# A nanobody against a ThuA-like domain

A phenylalanine stands out from a helix of the target, a bacterial ThuA-like domain-containing protein, with a proline beside it and charged side chains nearby. This was the site facing the nanobody. Structures and binding changes alike came from a computational model assessing predicted interfaces, and nothing was measured.

Target sequence: MKIKLLLLTVVLGLNSVFANPSAKKRILVYTKNGKGYVHKNIPFSVEAWKKIGEANNLIVDVSDDPAVMNTENLAKYSCLVFSNTCNDIFDTEEQKQALVDYIHRGGAFVGVHSASDSEKDWPWYAAMVGGKFKRHPAFQPFEIKVINKNHPATSMLGETWKKEDECYYMNEFNPNNQVLLAADMRTVKDSEKEVYPGRTFGDYLPLAWCHEFEGGRVFYTALGHDSKDYVDPVFVQHLTGGLLWALGENSKESHSKKKSKK

Starting nanobody: QVQLQESGGGLVQAGGSLRLSCAASGSTSGIDVMGWYRQAPGKEREFVAAILKSGSSDYADSVKGRFTISRDNAKNTVYLQMNSLKPEDTAVYYCAVFTFLGGPTEYWGQGTQVTVSS

Computed backbone of the complex, before any changes:
Amino acid sequence: MKIKLLLLTVVLGLNSVFANPSAKKRILVYTKNGKGYVHKNIPFSVEAWKKIGEANNLIVDVSDDPAVMNTENLAKYSCLVFSNTCNDIFDTEEQKQALVDYIHRGGAFVGVHSASDSEKDWPWYAAMVGGKFKRHPAFQPFEIKVINKNHPATSMLGETWKKEDECYYMNEFNPNNQVLLAADMRTVKDSEKEVYPGRTFGDYLPLAWCHEFEGGRVFYTALGHDSKDYVDPVFVQHLTGGLLWALGENSKESHSKKKSKK
Amino acid sequence: QVQLQESGGGLVQAGGSLRLSCAASGSTSGIDVMGWYRQAPGKEREFVAAILKSGSSDYADSVKGRFTISRDNAKNTVYLQMNSLKPEDTAVYYCAVFTFLGGPTEYWGQGTQVTVSS
């Protein structure tokens, strides 16, 4: 029995698999706030992100308009940065779906501070960020433990970091998060601490983390309430490291400390 | 290099006013953020106010409504109008300038003493 083989000539389109390796990546800094408190730090955070982009050869677009959240526009961006967004930040279900599709295609996300208090009625968003803001005590100094120093977002830090900030207590914490920074709750003054978080996180409450979520890389930091943070070299390096990790950059500039023999 | 020179400090009675000035000189083209910090005896330096080239500003909660920051971009000069002064405002006030040329960099003035008597 002779099998007739049909000769199918496949014309392979010459796709340029050789993308220009020097082409600049583009990021979108999104700052929309719904009804409620609007952080005064937003203009300072935008300036910091622009300068981070200049220093790292990135094009930085800035918007507070939910209409930018569409599939065609988001395809331009290697990372979305939700910088101090809060409350309802999308107008339509199509805009929310564009974010979902962006992450599913391997898009990167960076969330800062009140970004975890955005879209409070959307469980997918909380899972993507890795947590959902519930409350904080008064703005105060406290000790932060560096849980993982082998990360671009923490390589500039010692074993601890004393910082004045709003210590964010999360609900719906994603157990798959790789924790980078945690508050030492023994140093946090809060008369309502027993109500929440109680002992939910023990002595070390997560403040910054990363995870891979549904195809995309996600970095989140709860720090950054104050406008002065965005001119602090250590905090700016923390943000830069988170962004570069999210972009898939393997720029570990951390070197083991060279101890001089004296 | 950026050099900062503060002026306008002094002694004032509670409820009074002072206006601080800080002029930046040297390599000023990369200046993005100008601000004021203060340090009381035995305390850590604390943020007071900051202002962008655009004019957007922010304040520490302890001074909101009493202090106003402004800048003259042509003169690379930042001002702090301090009204309704309280004894707890007594401190050395430092001008600060922040730039990202070659990474985040901060420059500080030598400070000017503000003393508020009760």

Numbering is sequential along each chain, with no antibody scheme applied. The phenylalanine is target F44. Each mutant was built on the best design so far, called the baseline, and compared with it.

## I51F + S56D

In the binder's CDR2, I51 grazed target F44 and S56 rested against target P43. The model rated the mutant far less likely to bind and could not place it reliably. Extra bulk at 51 may have distorted the loop, or a charge at 56 may have suited the nonpolar proline poorly.

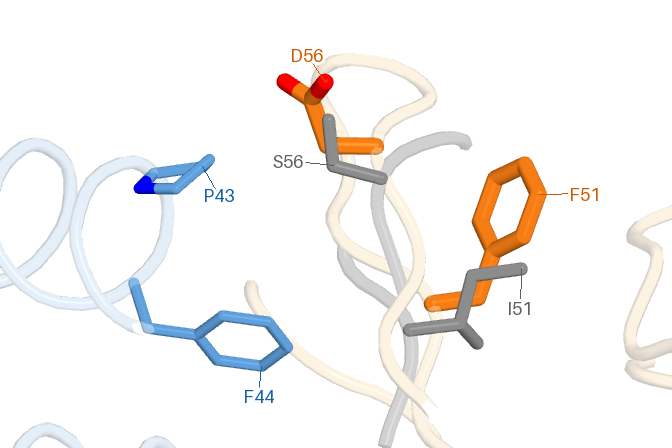
S56D and I51F near target P43 and F44, with old side chains gray, new ones orange and target residues blue. These views use one predicted model apiece and draw its polar contacts as dashes; the text goes by what most predictions agree on, which may be fewer bonds.

## L52S + D58S

Binder L52 lay across target P43, F44 and E47. D58, also in CDR2, touched target F44 and hydrogen-bonded to S227, despite the like charge of D226 nearby. With both replaced, predicted binding became far less likely, and no dependable pose emerged. Two small serines probably left F44 poorly covered.

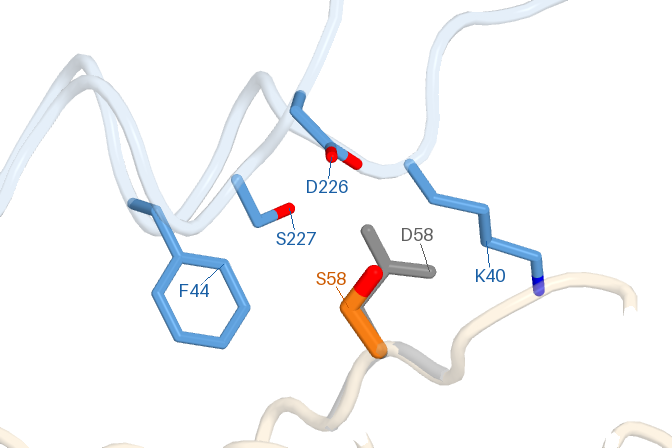
D58S, overlaid on the earlier pose, with target K40, F44, D226 and S227.

## D58S + F98P

The same change at binder D58 was paired with one in CDR3, where F98 leaned on target V231. This mutant was also far less likely to bind, by the model, and its position was uncertain. Proline removes the aromatic ring and restricts the backbone, though the shorter side chain at 58 could equally have been responsible.

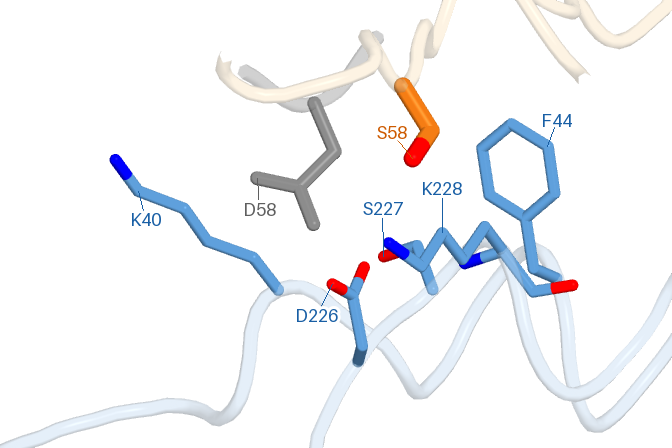
D58S among target K40, F44, D226, S227 and K228.

## V33E + S57Y

V33 in the binder's CDR1 sat against target F44 and V231, while S57 in CDR2 only brushed F44. The computed likelihood of binding fell sharply, leaving no trustworthy pose. Burying a glutamate between two hydrophobic residues is usually costly, but the tyrosine was not tested separately.

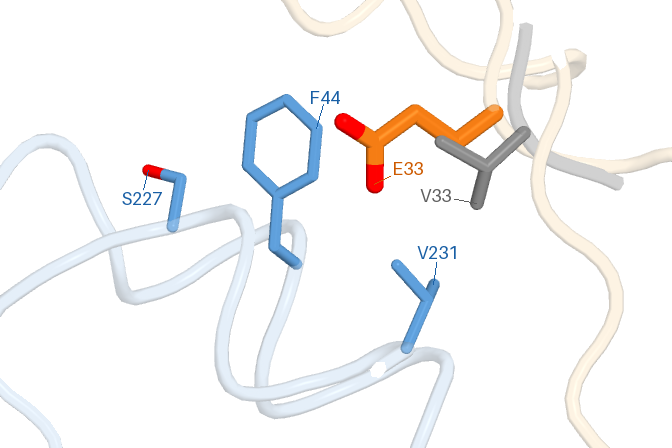
V33E with target F44, S227 and V231.

## A50W + L52V

Binder A50 and L52 both met target F44, the leucine also reaching P43 and E47. The model judged this pair far less likely to bind and found no convincing arrangement. Tryptophan may have overfilled a space suited to a methyl group, while valine shortened the reach at 52.

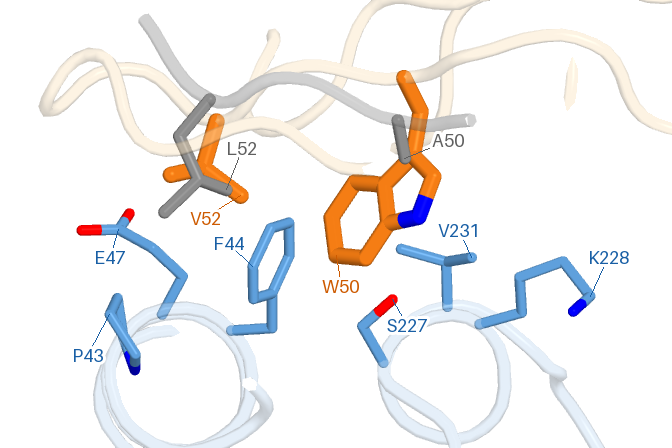
L52V and A50W with target P43, F44, E47, S227, K228 and V231.

## E106R

E106 in the binder's CDR3 made only glancing contact with target P233. Arginine here made the design far more likely to bind, by the model, and it became the baseline.

R106 lay against P233 and hydrogen-bonded to the backbone of target V231. Binder F98 also gained contact with target P233 and V236, and F100 with target I52. Arginine can donate a hydrogen bond to a backbone carbonyl, which a charged glutamate cannot, and this plausibly helped seat the loop. Removing a negative charge near target D232 may also have helped.

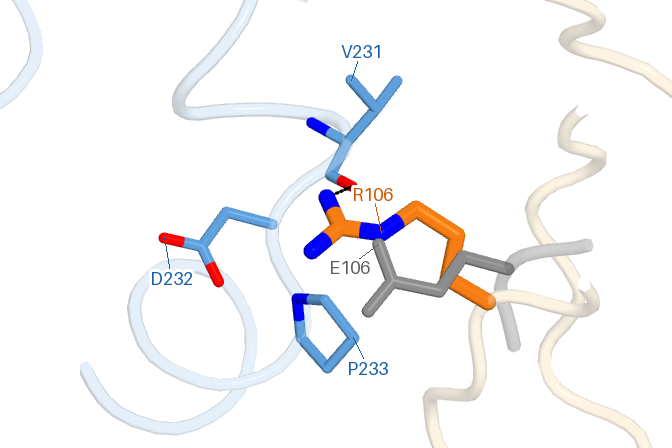
E106R beside target V231, D232 and P233.

## I51L + L52I

These mutations swapped isomers at binder I51, on the fringe of target F44, and L52, which covered P43, F44 and E47. The mutant came out less likely to bind in the model. Both positions kept their partners, but binder V33 lost contact with F44. Branching may matter in this loop, although the contacts gave no clear explanation.

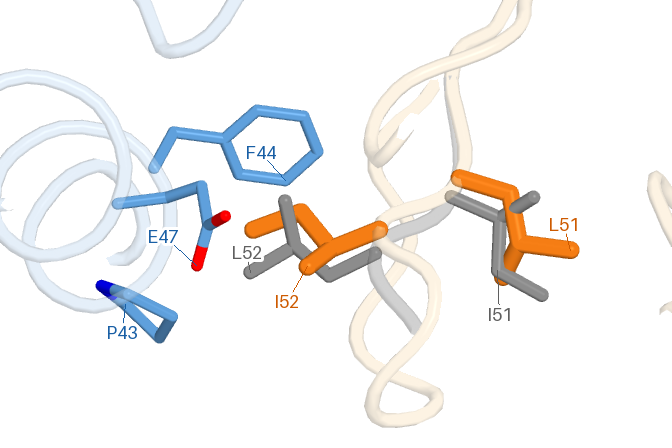
L52I and I51L facing target P43, F44 and E47.

## D58V + F98A

In the baseline, binder D58 touched target K40 and F44 and hydrogen-bonded to S227, while F98 spanned target V231, P233 and V236. Replacing both made binding far less likely, according to the model.

The nanobody shifted. V58 met target F44, S227 and K228 without the hydrogen bond, and A98 kept only P233. A new hydrogen bond from binder S54 to target E47 was among several gains, which apparently could not offset the lost polar anchor and aromatic surface.

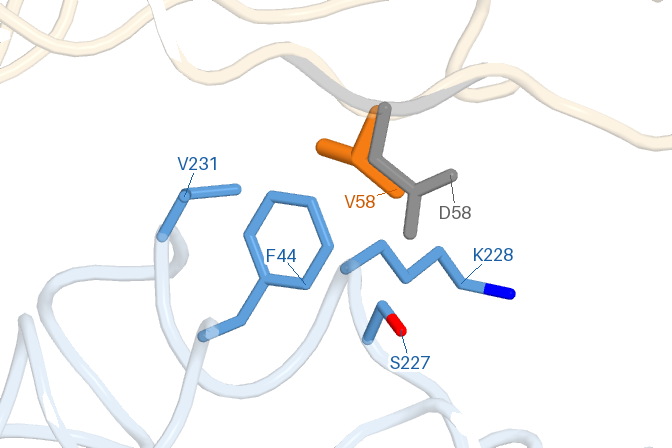
D58V with target F44, S227, K228 and V231, the old binder overlaid on the new pose.

## D32H + F100Y

D32 in the binder's CDR1 formed a salt bridge with target K51 but sat near the like-charged E47. F100 in CDR3 touched target K51, I52, A55 and V236. The modelled chance of binding was essentially unchanged, so the baseline stayed.

H32 hydrogen-bonded to both E47 and K51, while Y100 retained only K51 and V236. Gains and losses may have cancelled.

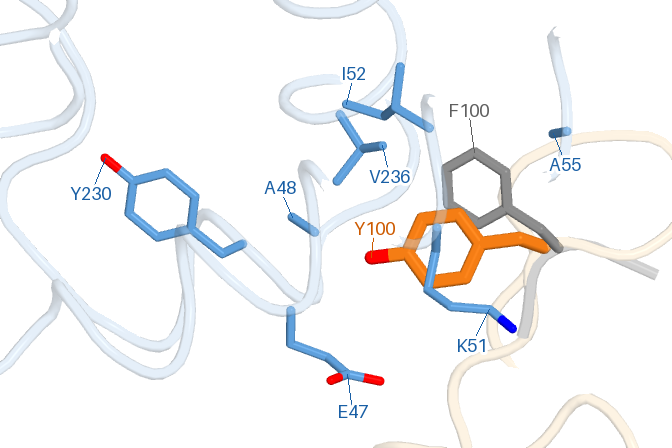
F100Y amid target E47, A48, K51, I52, A55, Y230 and V236.

## L101R + T105K

In the binder's CDR3, L101 had no persistent target contact and T105 just skimmed target P233. The model found the mutant more likely to bind, and both mutations were carried forward.

Neither new side chain gained a partner, though binder F98 added target D232 and V33 lost F44. Positive charge might suit the nearby aspartate, but the contacts did not establish a cause.

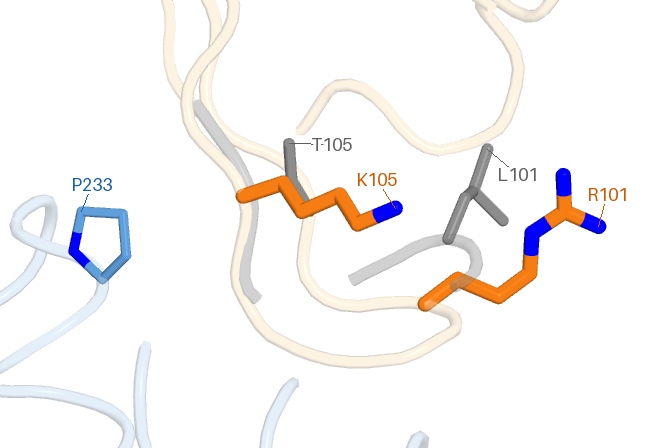
T105K and L101R with target P233.

## S57R + D58R

Binder S57 lightly touched target F44. D58 now had a salt bridge to target K40 alongside its S227 hydrogen bond and F44 contact. Two arginines left the design far less likely to bind in the model, with no reliable placement. Although target D226 might seem to invite a positive charge, repulsion from K40 or sheer bulk may have outweighed any attraction.

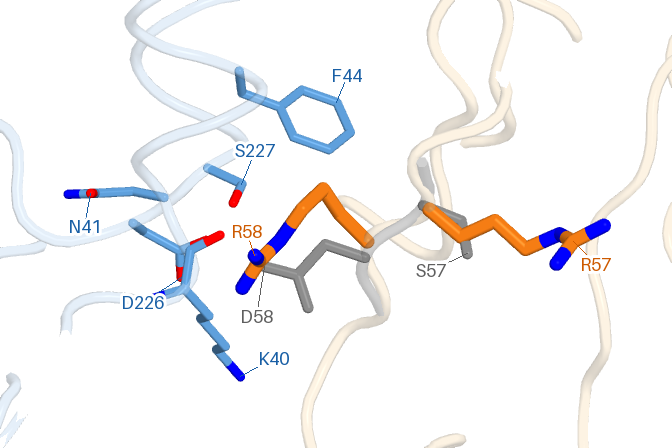
D58R and S57R, overlaid on the earlier pose, with target K40, N41, F44, D226 and S227.

## T99S + F100Y

Binder T99 had no lasting contact with the target, whereas F100 nestled against target A48, K51, I52 and V236. Binding became more likely, by the model, and this mutant became the baseline.

S99 still made no steady contact. Y100 lost I52 but hydrogen-bonded to the backbone of target Y230, a plausible benefit of its hydroxyl. F100Y had formed no such bond in the neutral pairing with D32H, so any benefit probably depended on its surroundings, perhaps including S99.

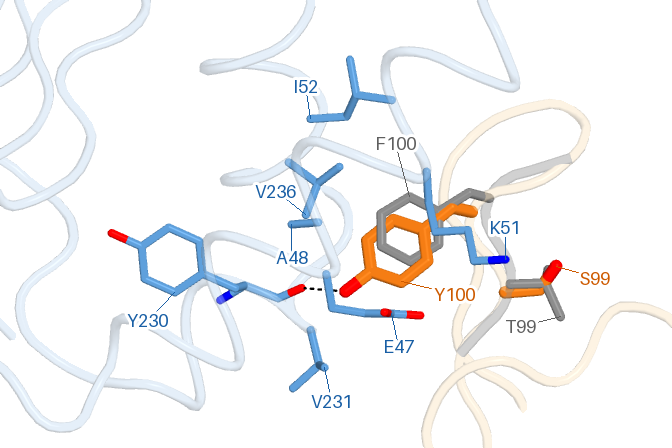
F100Y and T99S with target E47, A48, K51, I52, Y230, V231 and V236.

## R101L + R106E

Two binder positions reverted to their starting residues: R101, which lacked a steady partner, and R106, which touched target P233 and bonded to the V231 backbone. The predicted likelihood of binding dropped steeply. E106 still touched P233 but lost the hydrogen bond, and L101 remained without a partner. This agreed with the single E106R mutant, though position 101 may have contributed.

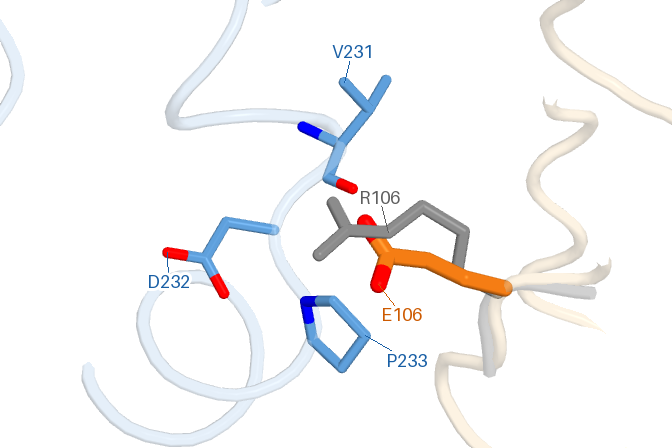
R106E beside target V231, D232 and P233.

## I51P + Y100V

Binder I51 sat at the edge of target F44, while Y100 contacted target A48, K51 and V236 and bonded to the Y230 backbone. By the model, the mutant was far less likely to bind, and its pose was unresolved. Proline may have disrupted the base of CDR2, and valine lacks tyrosine's reach and hydroxyl.

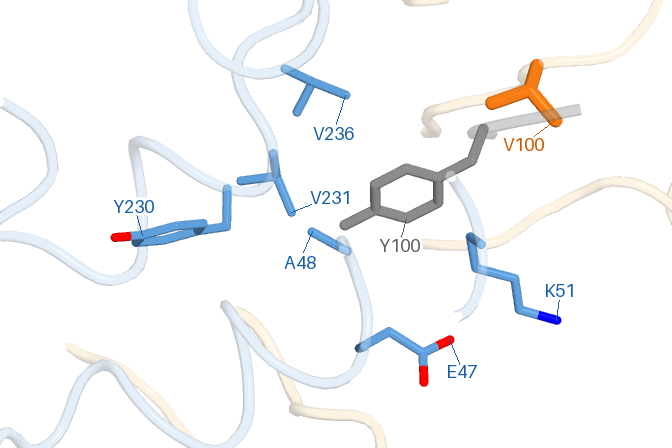
Y100V, overlaid on the earlier pose, with target E47, A48, K51, Y230, V231 and V236.

## S56F

Binder S56 only grazed target P43 and F44 in this baseline. Phenylalanine left the design about as likely to bind, by the model, and was not kept. Its ring lay against target K40, P43 and F44, suggesting that this edge had room for bulk but little to gain from it.

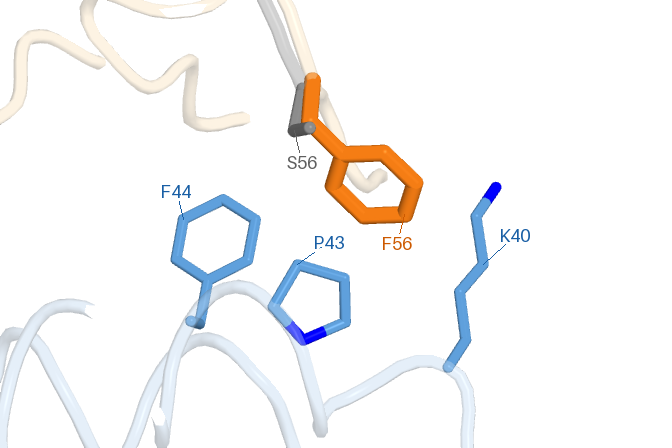
S56F next to target K40, P43 and F44.

## What the target wants from a binder

The best design carried T99S + F100Y + L101R + T105K + E106R, all in CDR3. The model placed it confidently and rated it far more likely to bind than the start.

Final nanobody: QVQLQESGGGLVQAGGSLRLSCAASGSTSGIDVMGWYRQAPGKEREFVAAILKSGSSDYADSVKGRFTISRDNAKNTVYLQMNSLKPEDTAVYYCAVFSYRGGPKRYWGQGTQVTVSS

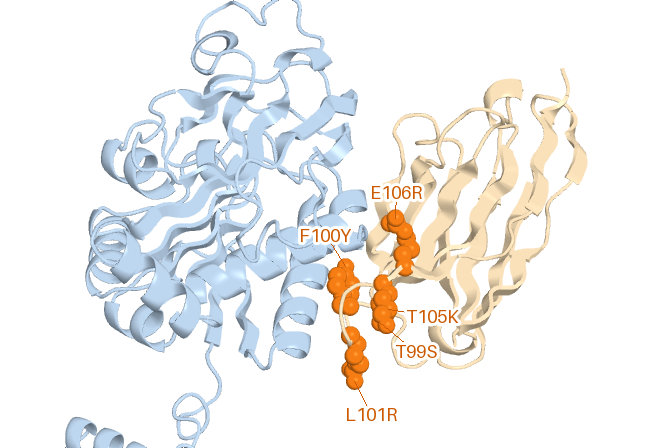
The final complex, target pale blue and binder pale orange, with side chains that differ from the start as orange spheres.

Around target F44, the predictions favor keeping a small binder A50 and a hydrophobic L52, with V33 against target V231 and D58 hydrogen-bonding to S227. On the target's V231 to V236 stretch, they favor aromatic side chains at binder 98 and 100, with Y100 reaching the Y230 backbone. The clearest preference is for arginine at 106, bonding to the V231 backbone. Positive charges at binder 101 and 105 helped as a pair, for uncertain reasons. Binder D32, E44 and F47 complete the interface at target K51, K162 and K228, respectively.

The predictions argue against glutamate at binder 106. They also caution against replacing D58 or L52, charging 33, enlarging 50, altering I51 or removing either CDR3 ring, though these warnings all rest on paired mutations.